Nanobody design against an alkyl hydroperoxide reductase subunit C domain protein

The target was the alkyl hydroperoxide reductase subunit C/thiol specific antioxidant domain-containing protein from unclassified Armatimonadota.

Target sequence: MRVIGVLIGSVFAYLTYNVVTLANTRGKVDPSLDFSKPRHPVTAEMAEEVKKLNLKTAKLFKLPDARGKVTNIGGAGPKPQFIYSVKKGCPCSFDAEPLMHALYKHFDGKIEFVAVTDADQKDALKWESDLRVPYSVVSNPKVEVMQEYQFPASVYCHLVDTRGVIVKRWAGYSRSYLAEMNAEMAKLLKQPVRPFDSLYAPEANTSGCSYEGYKPEFVTPN

Starting nanobody, numbered sequentially: QVQLQESGGGLVQAGGSLRLSCAASGIDSIIFAMAWYRQTPGKQRERIAIIRLGGSTDYVDSVKGRFTISRDDAKNTMYLQMNSLIPEDTAVYYCNLLALVGDDFGTFWGRGTQVTVSS

Folding the sequences together gives this model.
Amino acid sequence: MRVIGVLIGSVFAYLTYNVVTLANTRGKVDPSLDFSKPRHPVTAEMAEEVKKLNLKTAKLFKLPDARGKVTNIGGAGPKPQFIYSVKKGCPCSFDAEPLMHALYKHFDGKIEFVAVTDADQKDALKWESDLRVPYSVVSNPKVEVMQEYQFPASVYCHLVDTRGVIVKRWAGYSRSYLAEMNAEMAKLLKQPVRPFDSLYAPEANTSGCSYEGYKPEFVTPN
Amino acid sequence: QVQLQESGGGLVQAGGSLRLSCAASGIDSIIFAMAWYRQTPGKQRERIAIIRLGGSTDYVDSVKGRFTISRDDAKNTMYLQMNSLIPEDTAVYYCNLLALVGDDFGTFWGRGTQVTVSS
Repeated sequence: MRVIGVLIGSVFAYLTYNVVTLANTRGKVDPSLDFSKPRHPVTAEMAEEVKKLNLKTAKLFKLPDARGKVTNIGGAGPKPQFIYSVKKGCPCSFDAEPLMHALYKHFDGKIEFVAVTDADQKDALKWESDLRVPYSVVSNPKVEVMQEYQFPASVYCHLVDTRGVIVKRWAGYSRSYLAEMNAEMAKLLKQPVRPFDSLYAPEANTSGCSYEGYKPEFVTPN
Repeated sequence: QVQLQESGGGLVQAGGSLRLSCAASGIDSIIFAMAWYRQTPGKQRERIAIIRLGGSTDYVDSVKGRFTISRDDAKNTMYLQMNSLIPEDTAVYYCNLLALVGDDFGTFWGRGTQVTVSS
């Protein structure tokens, strides 16, 4: 595709400009994504497990983000933090990103968002740059953060206050879960709940793909 | 700039079928989700169907089983197959995109197409 300026020829430039090539979304999406993979519902057992887990604080990790900048994940800080996991090649993680992006913008940066991926640094940067993610994406191939936070699969999340206390956890996302996230974030900021358009979110509670390196036997009960 | 063009609307008898199309042009980015909305006079616009880049779909109960949404990413075109139409389906139908266009993340609306179902 090439747009040729008016200076060269009005009719030719007009025709070239009006035949602007159609956007090719597939050219901007990681080719390793396998949309044929099944989606994973949040089961009643999964939902109860995240409620019963008494992981009171989010242990602090200081890790470089995709651009090499040291980022605090968990712990105490100047803003509440929303931490969620993503997985390279997982359609559920890809589908979640625009929803998390919209939720981030809804709070105008007053909640710090951090996405943690099992991808290496190079693929984490590509995820961030291709999707214009407006917050840190942190590479964690050994899944140490997911292990500590008890995220057995992608799109698990928890909301952390400024003291580093986990105020709520989710095993996935949906229209109703995003409404809860909106309400909990507003409550944490001591602000009235503003309507959040989650109409693009799935109606059914949806989780992601399991992490191969996650070891259930190392989870510390609380 | 993104431009959306709906087509395939018109007049149809109850029990009949229509196929709506929404073609997107000028988009140089990622279309995360595409949706059909409808609006009757004096009422708020409602989302009736959504399809995401990976093919997952959701429908409101009033159209489940009768309407099918699909997308052709090579053509940046979304379709709504509407079967077993009833007079209550009479509305202006709008397509909508959730997209990243350059650095702009947001939603983009079509101009709408009239569907009229006669009894």

All structures and binding effects described here were computed rather than measured.

1. The first mutant combined D28S in CDR1 with R52V in CDR2. Binder Asp28 had grazed target Lys28, while binder Arg52 had hydrogen-bonded to the target backbone at Tyr200 and Ala201 and rested against Pro202. Predicted affinity fell sharply, leaving the starting design as the incumbent. In a shifted pose, the serine brushed target Ile4 and the valine met target Phe35. A valine side chain cannot form arginine's hydrogen bonds, which probably contributed.

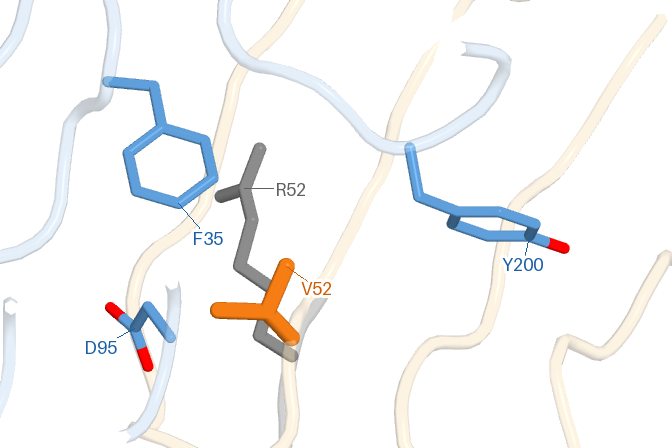
R52V near target Phe35, Asp95 and Tyr200, with the old binder laid onto the new pose (old side chain gray, new orange, target residues blue). Each close-up shows one of several predicted models, with close polar atoms joined by dashes; the description keeps to bonds found in a majority of the models.

2. D58R came with L100I. Binder Asp58 had skimmed target Ala201, Pro202 and Glu203, and binder Leu100, in CDR3, had lain against target Leu131 and Arg132. Modelled binding remained comparable, and the incumbent stayed. The nanobody adopted a different pose, with the new arginine forming a salt bridge to target Glu203 and the isoleucine retaining only target Arg132. The added charge pair may have offset the lost packing.

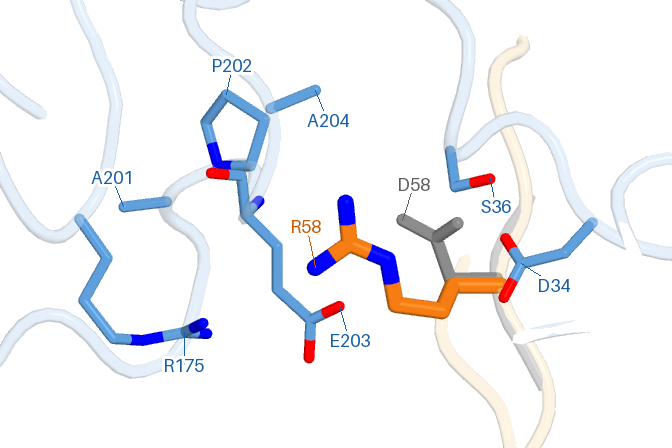
D58R near target Ala201, Pro202 and Glu203, with the old binder laid onto the new pose.

3. R52Y replaced the arginine that held the target's Tyr200 loop, and L98A shortened a CDR3 leucine seated on target Pro98 and Tyr200. Against the incumbent, this mutant was predicted to be a poorer binder. The tyrosine kept the bond to the backbone of target Tyr200 and leaned on Asp95, but lacked the Ala201 and Pro202 contacts. The alanine no longer reached target Pro98. Either loss could have outweighed the hydrogen bonds gained elsewhere.

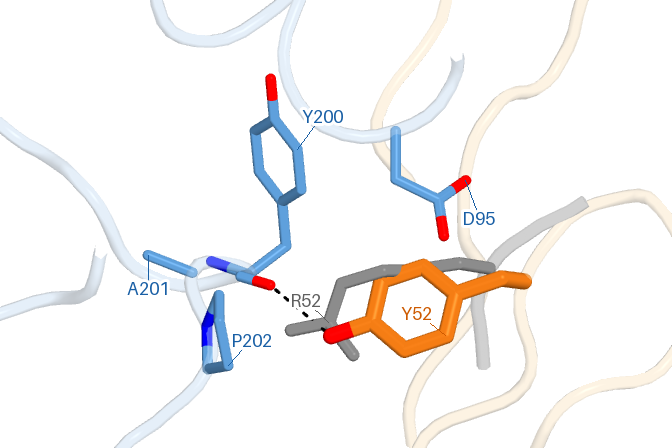
R52Y beside target Asp95, Tyr200, Ala201 and Pro202.

4. F32W enlarged a CDR1 ring nestled among target Phe94, Pro98 and Leu131, while L97R altered a CDR3 residue with no consistent target partner. The computed effect on binding was negative. Tryptophan kept the same neighbors and arginine only grazed target Tyr200, but the pose moved and packing elsewhere on target Pro98, Ala102 and Leu199 disappeared. The added bulk or charge may have unsettled the fit.

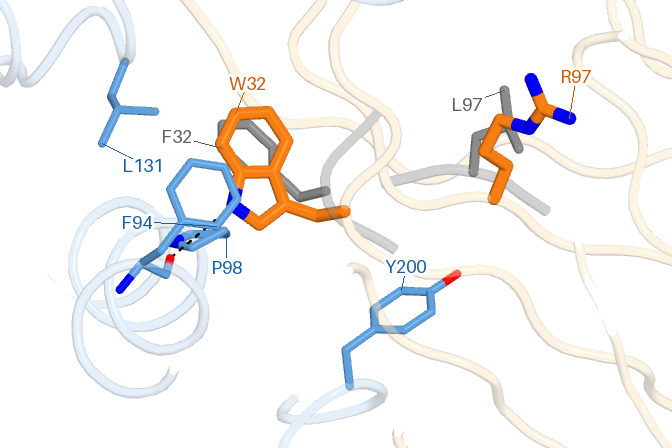
F32W and L97R with target Phe94, Pro98, Leu131 and Tyr200.

5. S29L changed a CDR1 serine in marginal contact with target Thr25, and L100S changed the leucine lying against target Leu131 and Arg132. The pair brought a large loss in predicted affinity. The mutant could not be placed reliably on the target, so no contacts were available to explain it. Removing a nonpolar CDR3 side chain was one plausible cause.

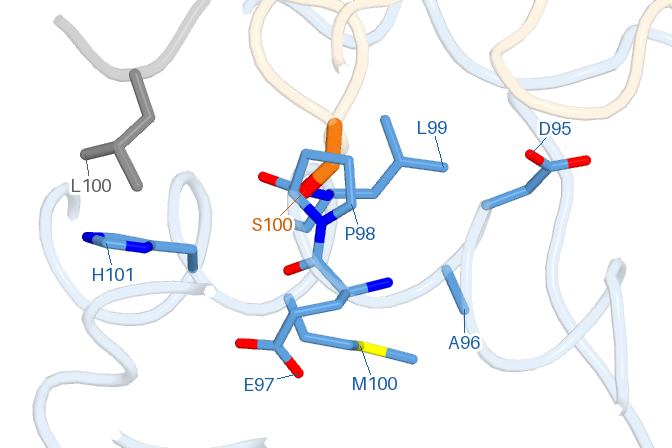
L100S near target Asp95 through His101, with the mutant laid onto the earlier design's pose.

6. F32L was paired with N96D. Binder Phe32 had touched target Phe94, Pro98 and Leu131, and binder Asn96, in CDR3, had hydrogen-bonded to target Tyr200. Predicted binding deteriorated. The aspartate preserved that bond, but the leucine reached only target Pro98, and the shifted binder lost its salt bridge to target Arg132. Leucine may have been too small for this hydrophobic patch, although the new negative charge could also have mattered.

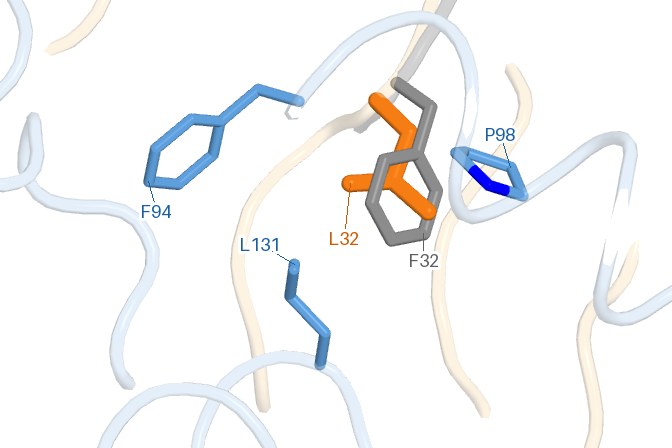
F32L beside target Phe94, Pro98 and Leu131.

7. R52N shortened the side chain bonded to the target's Tyr200 loop, and D103V replaced the CDR3 aspartate paired with target Arg132. The mutant was expected to be a far poorer binder than the incumbent. Asparagine made only glancing contact with target Arg39 and Asp95, as did valine with target Arg132. Binder Asp104 gained a salt bridge to target Lys105, apparently too little to replace both polar attachments.

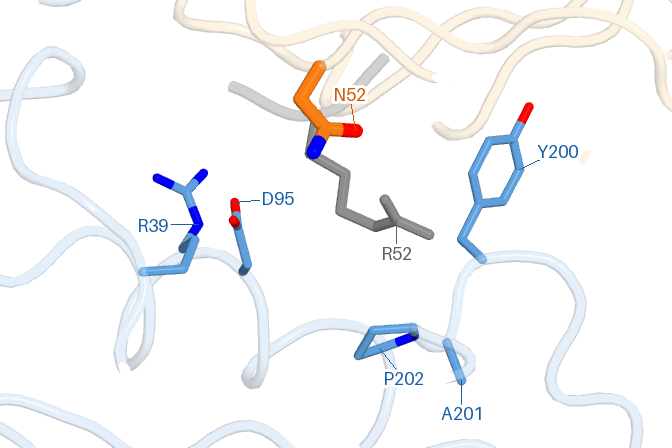
R52N among target Arg39, Asp95, Tyr200, Ala201 and Pro202.

8. R52Y returned with D58S. The arginine had gripped the target from Tyr200 to Pro202, and the aspartate had lightly touched it from Ala201 to Glu203. The effect on modelled binding was negative. In a different pose, the tyrosine lay against target Asp95 and Tyr200 and bonded to the latter's backbone, while the serine brushed target Phe35. Both tyrosine mutants lacked arginine's contacts with target Ala201 and Pro202, suggesting that the ring was an incomplete substitute.

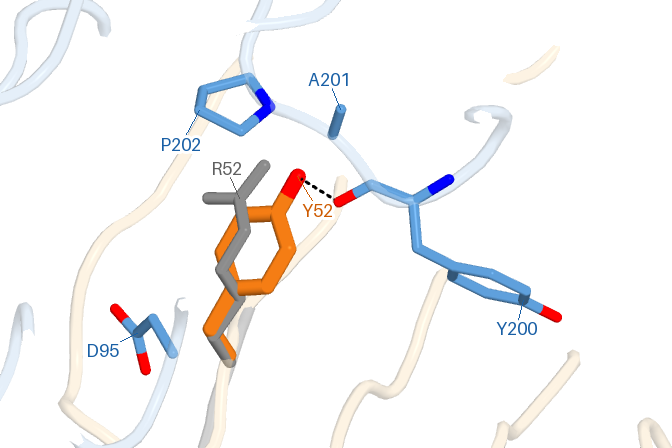
R52Y near target Asp95, Tyr200, Ala201 and Pro202, with the old binder laid onto the new pose.

9. F32Y added a hydroxyl to the ring on target Phe94, Pro98 and Leu131. F105L replaced a CDR3 residue that covered target Pro98, His101 and Ala102 and bonded through its backbone to target Lys105. Predicted affinity was roughly level, and neither change was kept. Leucine reproduced all those contacts, while tyrosine held target Phe94 and Pro98 but not Leu131. Binder position 105 therefore seemed not to require an aromatic ring.

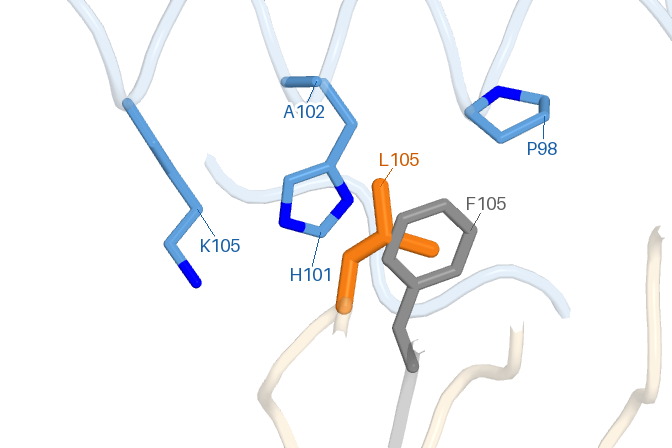
F105L with target Pro98, His101, Ala102 and Lys105.

10. S29A and A35N both fell in CDR1, where the serine had just reached target Thr25 and the alanine had no lasting target contact. Computed binding deteriorated. Neither new residue engaged the target steadily, so their own contacts did not explain the result. The pose shifted, however, and binder Arg52, Leu100 and Asp103 lost interactions with target Ala201, Leu131 and Arg132, respectively. An indirect effect on loop placement was possible.

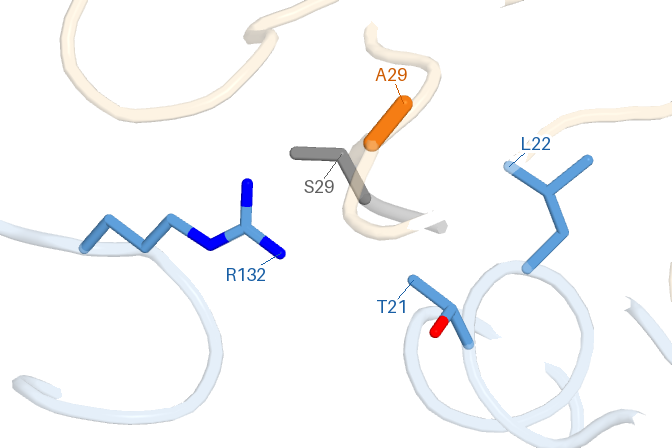
S29A near target Thr21, Leu22 and Arg132, with the old binder laid onto the new pose.

11. D28N neutralized the aspartate grazing target Lys28, and R52P replaced the arginine bonded to target Tyr200 and Ala201. These changes were predicted to leave a poorer binder than the incumbent. Neither new residue kept a stable target contact, and proline cannot donate hydrogen bonds. Every Arg52 replacement had now fared worse, suggesting that its reach and bonding mattered, although none was tested alone.

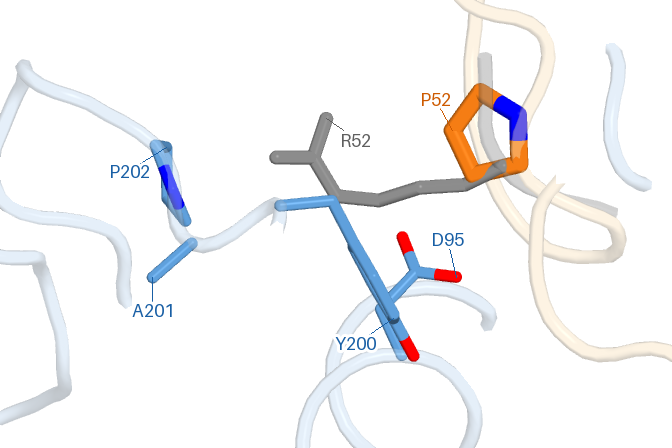
R52P beside target Asp95, Tyr200, Ala201 and Pro202.

12. S56H enlarged a CDR2 serine that scarcely met target Asp95, and L98V trimmed the leucine on target Pro98 and Tyr200. The predicted effect was about neutral, so the starting design remained the incumbent. Valine kept both partners, while histidine bonded to the backbone of target Phe35 and rested on target Arg39. Those additions may have balanced the polar links to target Ala201, Arg132 and Lys105 lost as the pose moved.

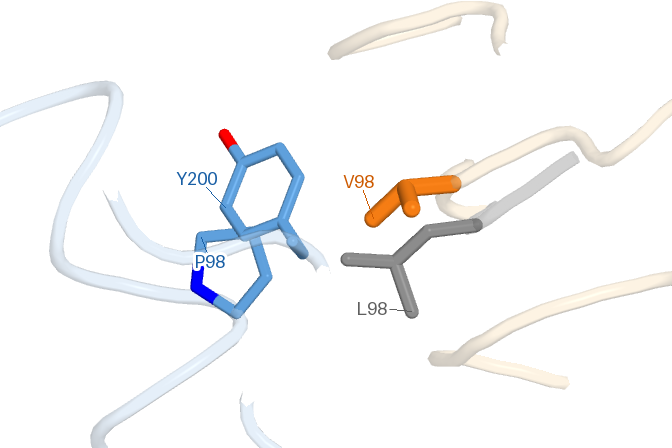
L98V with target Pro98 and Tyr200.

13. A33G removed a CDR1 methyl group, and D58E lengthened a CDR2 acid. The alanine had only skirted target Tyr200, and the aspartate target Ala201 through Glu203. The mutant gained predicted affinity and became the incumbent, carrying both changes forward. Glutamate pressed against target Pro202 and bonded to the backbone of target Glu203, despite their like charges. Glycine remained marginal, but in the shifted pose the backbone of binder Ala35 bonded to target Tyr200. The longer reach, added flexibility or both may have helped.

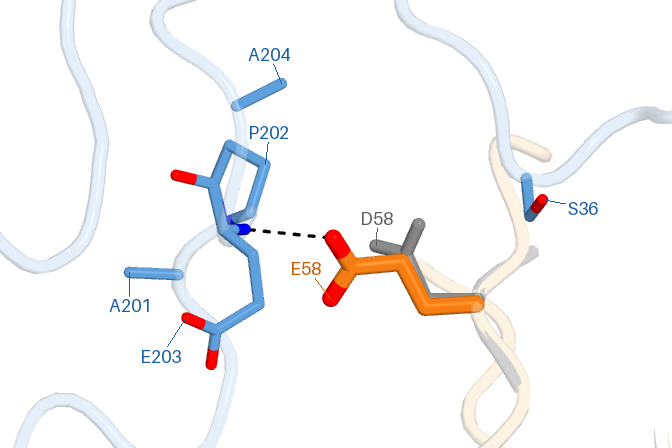
D58E near target Ala201, Pro202 and Glu203, with the old binder laid onto the new pose.

14. M34L and S56T were made on this incumbent, in which binder Met34 had grazed target Tyr200 and binder Ser56 had hydrogen-bonded to target Asp95. Modelled binding deteriorated greatly, and both changes were dropped. Leucine stayed peripheral, and threonine bonded to target Arg39 as well as Asp95. Yet the pose moved, breaking the bonds from binder Ala35 and Glu58 to target Tyr200 and Glu203 and separating binder Arg52 from target Pro202. Loosening that loop probably cost more than the extra bond supplied.

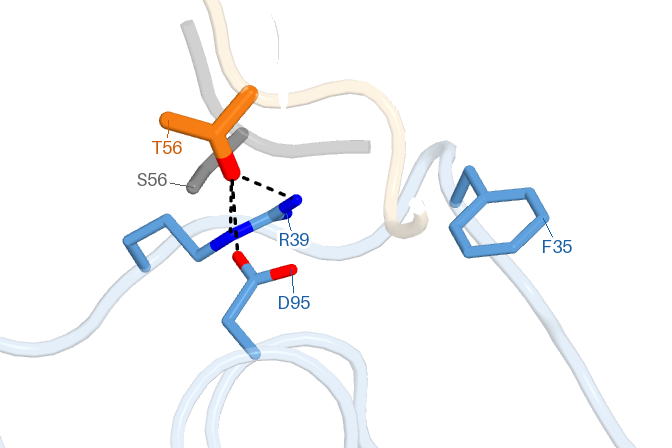
S56T beside target Phe35, Arg39 and Asp95.

15. L53F and G54S changed adjacent CDR2 residues. The leucine had rested on target Phe94, and the glycine backbone had bonded to target Arg39 and Asp95. The mutant was predicted to be a better binder and replaced the incumbent. With the pose adjusted, phenylalanine sat among target Arg26, Leu33, Phe35, Pro91 and Phe94, its backbone bonding to Arg26 and Asp95. Serine touched target Pro38 and Pro91 and bonded to Asp95 and the Pro38 backbone. Fuller packing and added hydrogen bonds were both plausible causes, and their shares could not be separated.

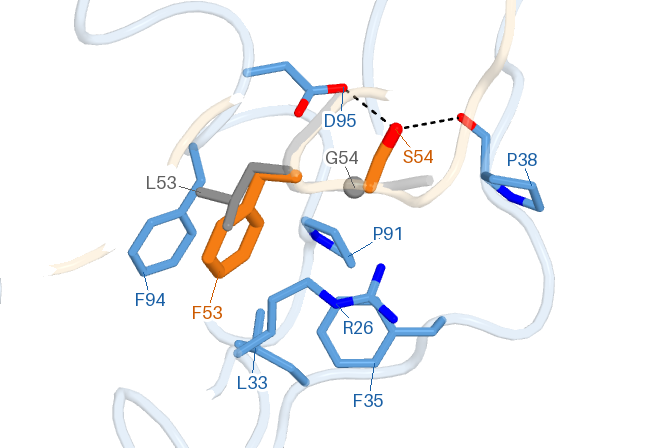
L53F and G54S among target Arg26, Leu33, Phe35, Pro38, Pro91, Phe94 and Asp95, with the old binder laid onto the new pose.

The best design overall carried A33G, L53F, G54S and D58E. It was predicted to bind far better than the start, with a confidently modelled interface.

Final sequence: QVQLQESGGGLVQAGGSLRLSCAASGIDSIIFGMAWYRQTPGKQRERIAIIRFSGSTEYVDSVKGRFTISRDDAKNTMYLQMNSLIPEDTAVYYCNLLALVGDDFGTFWGRGTQVTVSS

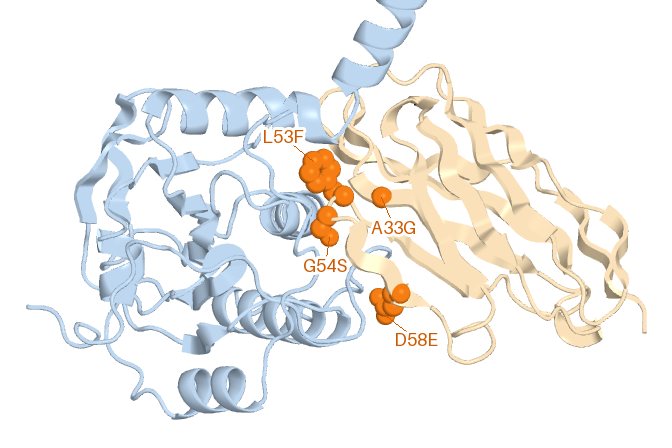
The final complex, with the target pale blue, the binder pale orange and side chains that differ from the start as orange spheres.

The predictions favored a binder that held the target loop from Leu199 to Glu203, though the paired changes made each positional preference an inference. Long polar side chains, binder Arg47, Arg52 and Glu58, bonded to that loop's backbone, while binder Ala35, Ile50, Asn96 and Leu98 surrounded target Tyr200. In CDR2, an aromatic ring at 53 suited the surface around target Phe35 and Phe94, and a small hydrogen-bond donor at 54 suited target Asp95.

They also favored nonpolar cover over target Pro98 and Leu131, supplied by phenylalanine at binder position 32, aliphatic residues at 98 and 100, and phenylalanine or leucine at 105. Acids at binder positions 103 and 104 complemented target Arg132 and Lys105. The predictions argued against replacing binder Arg52, putting tryptophan or leucine at 32, or shrinking 98 to alanine or 100 to serine, and against adding a local hydrogen bond at the expense of the hold on the target's Tyr200 loop.